Side-chain changes in a minibinder against a bacterial DUF4351 domain-containing protein

The target was a bacterial DUF4351 domain-containing protein, possibly a single domain of it: MTLDPIIESGMTFGPYPEGHCFYIENSQTYQAIQSDMKMAEFLLLRDPNRSLIWIVEAKSSSPRPETQPNFDEFIQEICDKLTNALTLCIATCLKRHASTYDELPVFFQSLALEKTDFRLILVIQGHQDSWLPPLQDALKKALKPTVKIWKLSPTSVVVMNDKMARDIGLIQ

The starting design was a helical minibinder of 77 residues: MSEEKRRRVNRSLSRRGALYRREAESLDAEGAAGYLRHLKVWTAVKHDLTAEEVDRFVARNGAARRLARLVERKARQ

Structure prediction before any mutation:
Amino acid sequence: MTLDPIIESGMTFGPYPEGHCFYIENSQTYQAIQSDMKMAEFLLLRDPNRSLIWIVEAKSSSPRPETQPNFDEFIQEICDKLTNALTLCIATCLKRHASTYDELPVFFQSLALEKTDFRLILVIQGHQDSWLPPLQDALKKALKPTVKIWKLSPTSVVVMNDKMARDIGLIQ
Amino acid sequence: MSEEKRRRVNRSLSRRGALYRREAESLDAEGAAGYLRHLKVWTAVKHDLTAEEVDRFVARNGAARRLARLVERKARQ
């Protein structure tokens, strides 16, 4: 399988090293089970020795916090996408999707799941820096049950813009 | 942590800390706190650091310290 960049929400993600990226939204595993199920874009293995995975959702915009119910619906959509991606990724690692297991990147197949950690990341193209802390707080609040259930660190939920994503090499 | 990684973390904090302090100056106490929190989370994600490690870096990094002091001053008002 060739390593192509992922183009989502006007941003070009990667390309990433072979075996490090699971483009779950475009996977046969997701396609086989999709029915009104929201899904994040991809998962990226950052530190194989520590088994750290970034789960990434990409958006081209966000409603202003005062624009209800659009803002609450947006936050819930992101929450569902990130939570479902985490759950499906682990289900796939546990071989619950045996017929499509070979699609799972090689370094995901060898994860020590008990030691695997996650980050739940939203990247918003064009969002101003000063708008990120409040948006991140809203998403963190909505994701609190997921963070608690999976015993993730308090800093697992991160919202950044395309500038930040580019600075860290997440996008071109 | 290697000395090279420590230096990279400090450089990131210097650049982001200076930016966030400037943008946070006109914000209220809550807004400024949000910027400091965002700086910390950004640093942690980028460098795979614990909250405690980031706090130590923030405490010793000139730019991040200035943002943290601004937040503290606004919180006392």
């Amino acid at each position: 399988m060739t390593l192509d960049p992922i183009i989502e929400s006007g941003m070009t993600f990667g390309p990433y090293p072979e075996g490090h990226c699971f483009y779950i939204e475009n996977s046969q595993t997701y396609q086989a089970i999709q029915s009104d199920m929201k899904m994040a874009e991809f998962l990226l293995l950052r530190d194989p020795n520590r088994s750290l995975i970034w789960i990434v959702e990409a958006k081209s915009s966000s409603p202003r916090p005062e624009t209800q119910p659009n803002f609450d619906e947006f936050i819930q959509e992101i929450c569902d996408k990130l939570t479902n991606a985490l759950t499906l990724c682990i289900a796939t690692c546990l071989k619950r999707h045996a017929s499509t297991y070979d699609e799972l990147p090689v370094f995901f197949q060898s994860l020590a799941l008990e030691k695997t950690d996650f980050r739940l990341i939203l990247v918003i193209q064009g969002h101003q820096d000063s708008w990120l802390p409040p948006l991140q707080d809203a998403l963190k609040k909505a994701l609190k049950p997921t963070v608690k259930i999976w015993k993730l660190s308090p800093t697992s939920v991160v919202v950044m813009n395309d500038k930040m994503a580019r600075d860290i090499g997440l996008i071109q | 942590m290697s000395e090279e990684k420590r230096r990279r973390v400090n450089r990131s904090l210097s650049r982001r800390g200076a930016l966030y302090r400037r943008e946070a100056e006109s914000l209220d106490a809550e807004g400024a706190a949000g910027y400091l929190r965002h700086l910390k989370v950004w640093t942690a994600v980028k460098h795979d650091l614990t909250a405690e490690e980031v706090d130590r870096f923030v405490a010793r990094n000139g730019a991040a310290r200035r943002l943290a002091r601004l937040v503290e001053r606004k919180a006392r008002q």

The site on the target combined strands bearing hydrophobic residues, including Trp54, Val158, Val159 and Met160, with helical stretches from Asp129 to Asp137 and from Met164 to Ile168. Arg119 and loop residues such as Asp47, Arg50, Pro154 and Thr155 also belonged to it. All structures and effects on binding described here were computed predictions, not measurements. Each candidate was made from the current lead, at first the starting design, and compared with it.

The first candidate changed Tyr35 to Asn in the binder's second helix, and its predicted affinity stood below that of the current lead. A large aromatic side chain had become a small amide, but neither design could be placed reliably on the target, so no contact explained the drop.

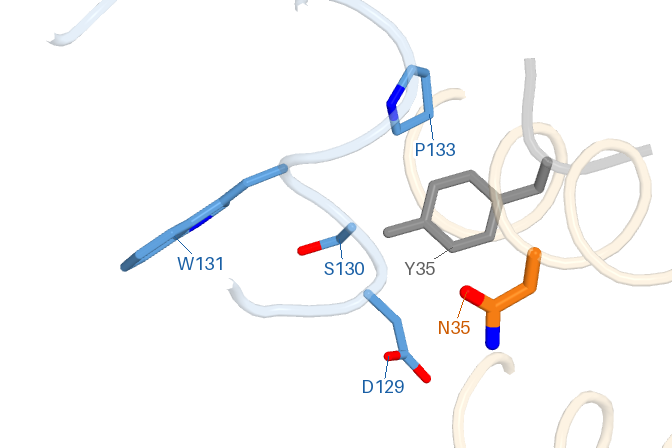
Tyr35 to Asn beside target Asp129, Ser130, Trp131 and Pro133, with the old side chain gray, the new one orange and target residues blue. The close-ups each come from a single predicted structure, whose polar contacts are dashed; the description keeps to bonds found in a majority of the models.

The next candidate combined Gly34 to Arg, Trp42 to Lys and Val45 to Leu, and was computed to be about equivalent to the current lead. These changes added positive charge to the second helix and removed a large ring, but the binding geometry remained uncertain.

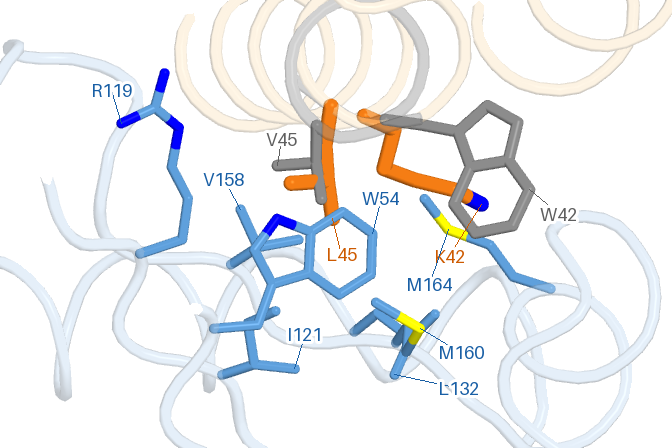
Val45 to Leu and Trp42 to Lys, with target residues including Trp54, Val158, Met160 and Met164.

Following Tyr35 to Thr, Trp42 to Ile and Lys46 to Tyr, the modelled complex showed essentially unchanged binding. Redistributing aromatic bulk along the second helix did not give the binder a definite position.

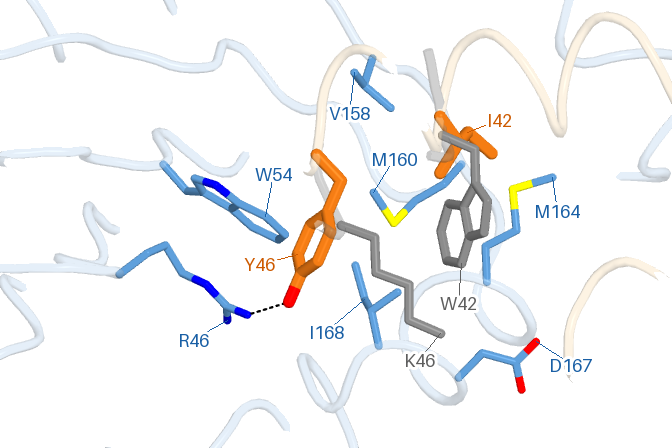
Trp42 to Ile and Lys46 to Tyr, with target residues including Met160, Met164, Asp167 and Ile168.

For His38 to Asn and Lys46 to Gly in the second helix, with Asp48 to Leu in the following loop, predicted binding was lower. Glycine tends to destabilize a helix, which may have contributed, but there were no dependable contacts to single out any change.

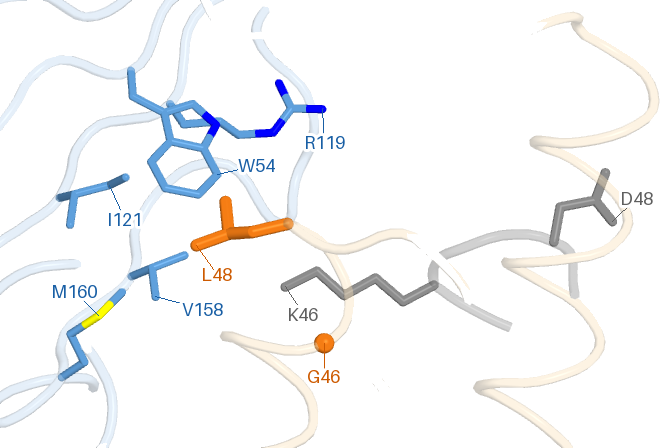
Asp48 to Leu and Lys46 to Gly, with the old binder laid onto the new pose near target Trp54, Arg119 and Val158.

When Leu19 was changed to Lys in the first helix, expected binding stayed about the same. Exchanging a hydrophobic side chain for a charged one left the binder's placement unresolved.

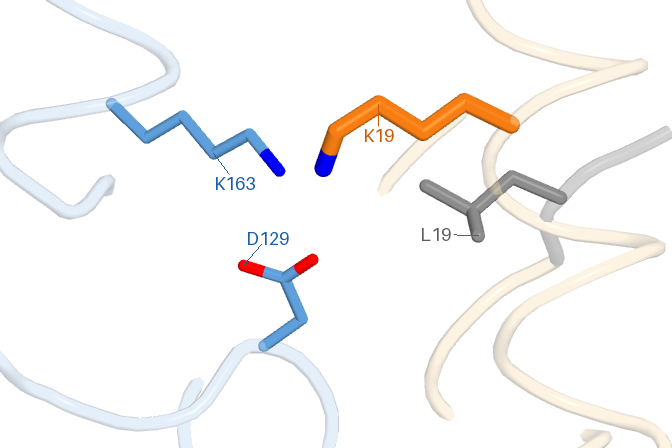
Leu19 to Lys, with target Asp129 and Lys163.

Predicted affinity after Leu19 to Glu, Val45 to Lys and Lys46 to Glu fell below that of the current lead. The first two helices had gained charges and had one reversed, but without a trustworthy complex the cause was unclear.

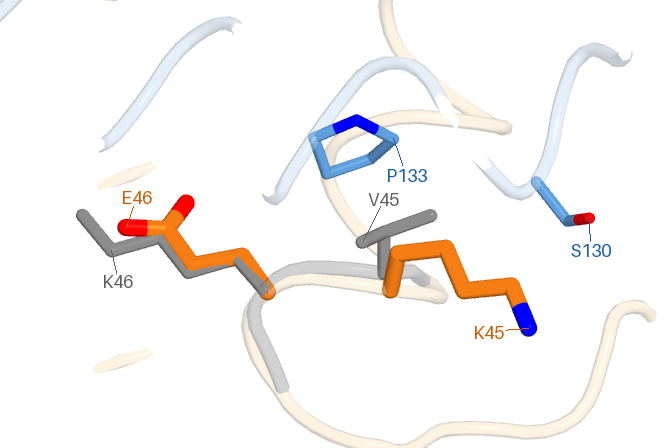
Val45 to Lys and Lys46 to Glu, with the old binder laid onto the new pose near target Ser130 and Pro133.

Set against the current lead, a candidate with Tyr35 to Lys, Trp42 to Ile and Val45 to Trp was predicted to bind worse. In effect, tryptophan moved about one turn along the second helix. Again the structure was too uncertain to offer a reason.

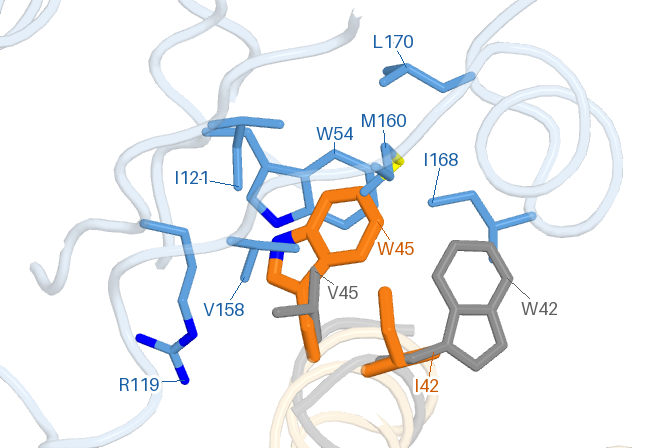
Val45 to Trp and Trp42 to Ile, with target residues including Trp54, Arg119, Val158 and Met160.

Following Glu23 to His, Tyr35 to Trp and Val58 to Ala, one in each of the first three helices, the complex showed much the same computed binding. No settled arrangement emerged, and the starting design remained the current lead.

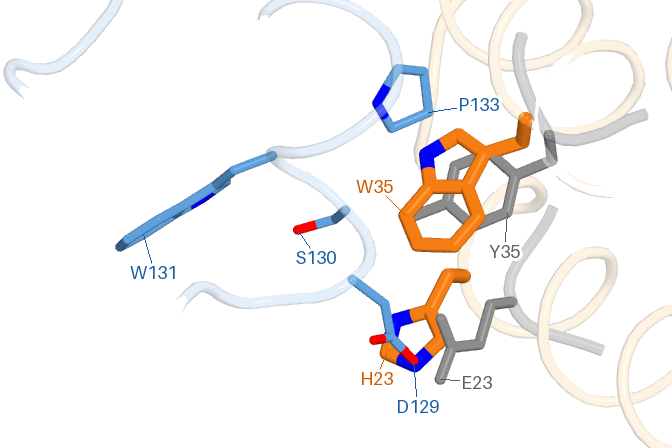
Tyr35 to Trp and Glu23 to His, with target Asp129, Ser130, Trp131 and Pro133.

For His38 to Tyr in the second helix, predicted binding was far higher. The binder now took up a well-defined position, with its new ring nestled among target Leu132, Pro133, Gln136 and Met164, and a hydrogen bond to the backbone of target Val159. Tyrosine reaches farther than histidine, and it probably suited this pocket by covering the nonpolar walls while carrying a hydroxyl to the strand. This candidate became the current lead, and Tyr38 was carried forward.

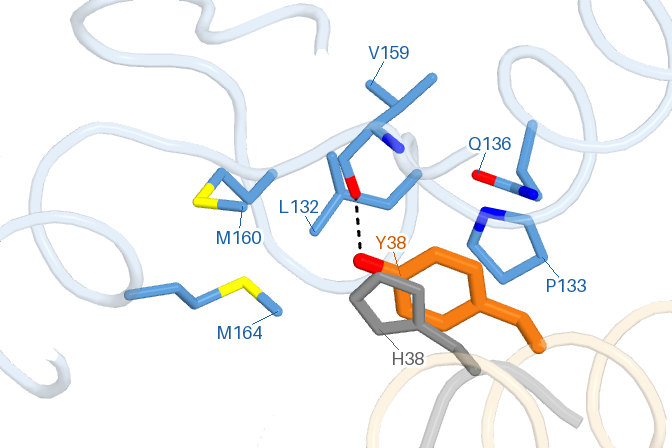
His38 to Tyr, with target Leu132, Pro133, Gln136, Val159, Met160 and Met164.

When Ser14 was changed to Asp in the first helix, predicted binding stayed put. Neither residue made a lasting contact with the target, which probably explained why the added charge mattered little. The change was not kept.

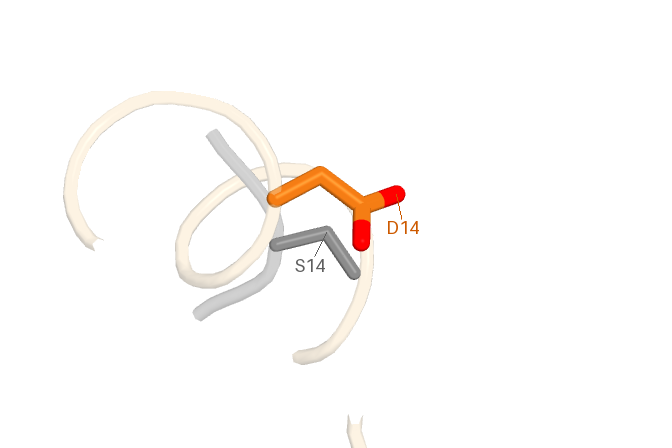
Ser14 to Asp, with no target residue close enough to be drawn.

Computed affinity after Tyr35 to Ile stood about level with that of the current lead. The tyrosine had rested against target Pro133 and hydrogen-bonded to the backbone of target Ser130, whereas isoleucine only grazed the proline. Binder Arg16, Tyr20 and Glu23 also lost contacts with target Met164, Asp129 and Ser130, respectively. These interactions were apparently dispensable, but the current lead retained Tyr35.

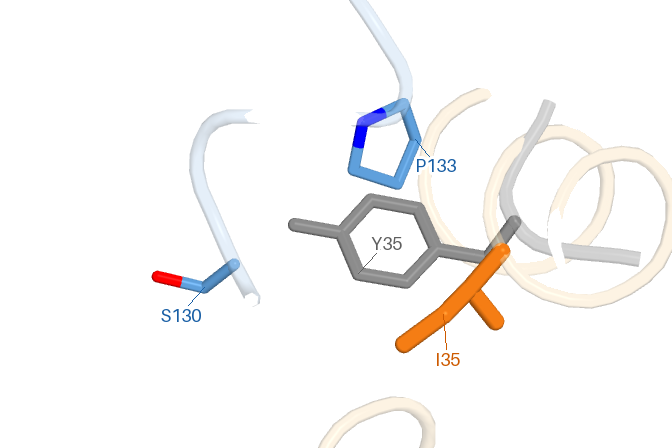
Tyr35 to Ile, with target Ser130 and Pro133.

Compared with the current lead, Trp42 to Val gave worse predicted binding. The tryptophan had extended from the second helix across target Val158, Met160, Met164 and Ile168, of which valine reached only Met164. Binder Tyr38 also lost touch with that methionine, while binder Tyr35 gained a contact with target Pro134. Valine was probably too small to cover this broad hydrophobic patch.

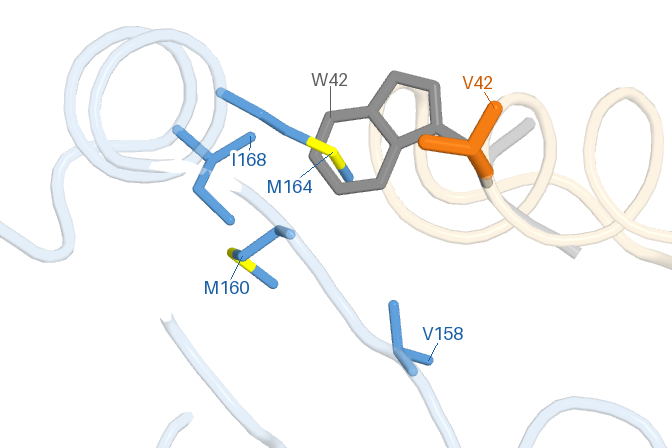
Trp42 to Val, with target Val158, Met160, Met164 and Ile168.

Following Glu23 to Ala in the first helix, the modelled complex showed about the same binding. The glutamate's contact with target Ser130 disappeared, and binder Val45 picked up one with target Arg119. The glutamate seemed to contribute little, and the current lead stayed as it was.

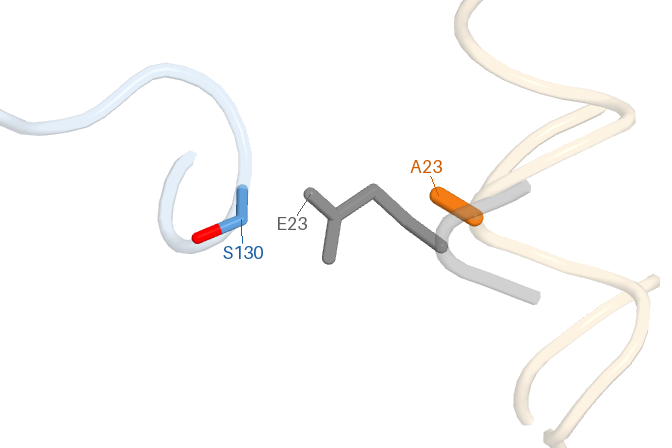
Glu23 to Ala, with target Ser130.

For Gly34 to Leu in the second helix, predicted binding was far lower. The glycine had just brushed target Pro133 and Asp137, and with leucine the binder no longer had a reliable placement. The likely reason was lack of room, since a position with little contact can still lie too near the target to accept a bulky side chain.

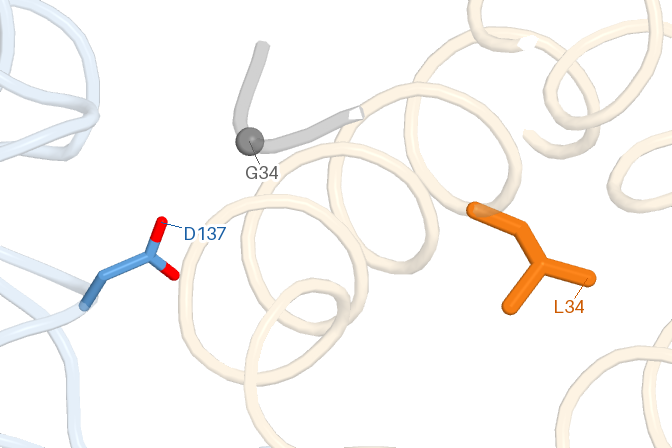
Gly34 to Leu, with the variant laid onto the earlier design's pose beside target Asp137.

When Tyr20 to Arg, Glu23 to Arg and Lys46 to Glu were made together, expected binding went down sharply. In the first helix, Tyr20 had touched target Pro133 and hydrogen-bonded to the backbone of target Asp129, while Glu23 had met target Ser130. In the second, Lys46 had formed a salt bridge with target Asp167 and leaned on target Ile168. Afterwards, no dependable complex remained. Repulsion between binder Glu46 and target Asp167 was a plausible cause, as was the missing tyrosine, but neither was tested alone.

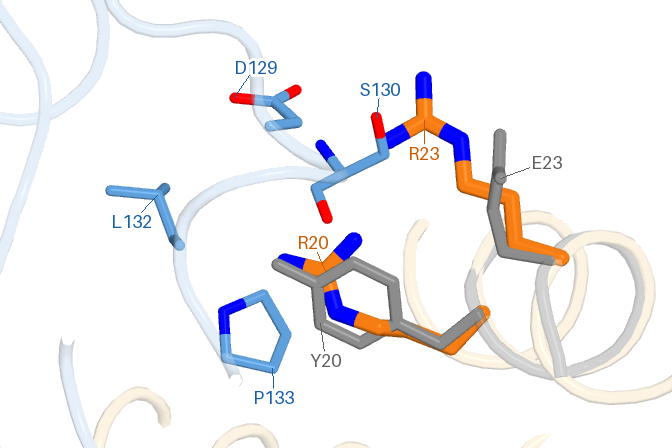
Tyr20 to Arg and Glu23 to Arg, with the variant laid onto the earlier design's pose beside target Asp129, Ser130, Leu132 and Pro133.

Predicted affinity after Glu23 to Arg, Tyr35 to Trp and Val71 to Leu stood above that of the current lead. Where Glu23 had touched target Ser130, Arg23 lay against target Asp129 and formed a salt bridge with it. Trp35 gave up the tyrosine's hydrogen bond but spread its larger ring over target Asp129, Ser130 and Pro133. Position 71, in the fourth helix, had no persistent target contact before or after.

Elsewhere, binder Val45 and Ala51 gained contacts with target Arg119 and Pro154, respectively. Binder Arg16 lost its salt bridge to target Asp129 and its contact with target Met164, and binder Tyr20 lost its hydrogen bond. The new charge pair and broader ring may have outweighed these losses, though no single change could be credited. All three were carried forward.

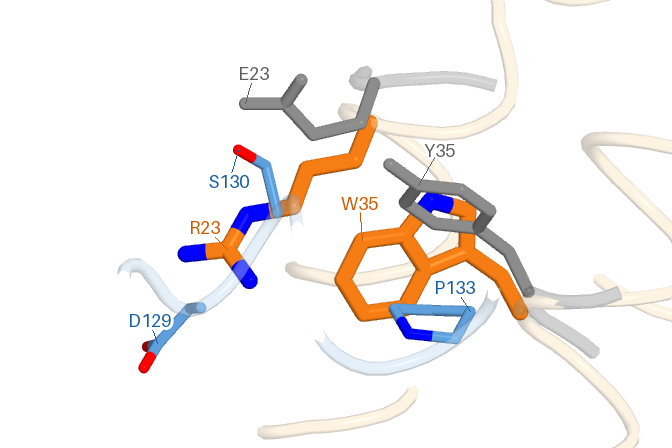
Tyr35 to Trp and Glu23 to Arg, with target Asp129, Ser130 and Pro133.

Relative to this new current lead, Tyr38 to Phe was predicted to bind far worse. Phenylalanine retained the ring that had sat among target Leu132, Pro133, Gln136 and Met164, but lacked the hydroxyl, and the binder lost its defined position. This strongly suggested that the hydrogen bond to the backbone of target Val159 was central to the tyrosine's role. Tyr38 was kept.

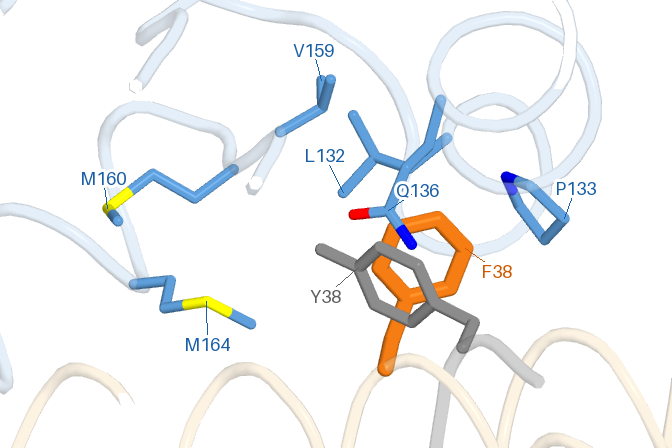
Tyr38 to Phe, with target Leu132, Pro133, Gln136, Val159, Met160 and Met164.

The best design overall carried Glu23 to Arg, Tyr35 to Trp, His38 to Tyr and Val71 to Leu. It had a confidently modelled interface and was predicted to bind far better than the start.

Its sequence was: MSEEKRRRVNRSLSRRGALYRRRAESLDAEGAAGWLRYLKVWTAVKHDLTAEEVDRFVARNGAARRLARLLERKARQ

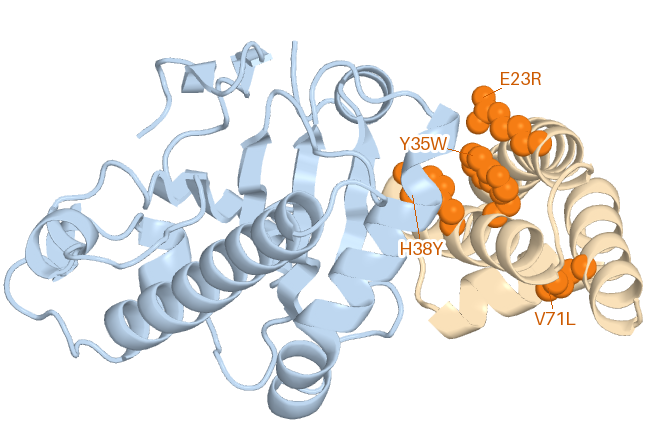
The whole final complex, with the target pale blue, the binder pale orange and the side chains that differ from the start as orange spheres.

Taken together, the predictions favored an interface carried by the binder's second helix and anchored by tyrosine at position 38, with its ring in the pocket and its hydroxyl available to the backbone of target Val159. They also favored a large hydrophobic residue, tryptophan, at position 42 over target Met160, Met164 and Ile168, and glycine at position 34. Binder Val41 and Val45 extended the nonpolar face over target Val158. Position 35 was more forgiving, accepting tyrosine, isoleucine or tryptophan.

Around that core, the favored design paired opposite charges: binder Arg23, Arg37 and Lys46 with target Asp129, Asp137 and Asp167, respectively, and binder Asp48 with target Arg50, although it also lay near target Asp47. None of these pairs was tested in isolation. The predictions argued against removing the hydroxyl at position 38, adding bulk at 34 or shrinking 42, and, less certainly, against reversing the charge at 46 or replacing Tyr20.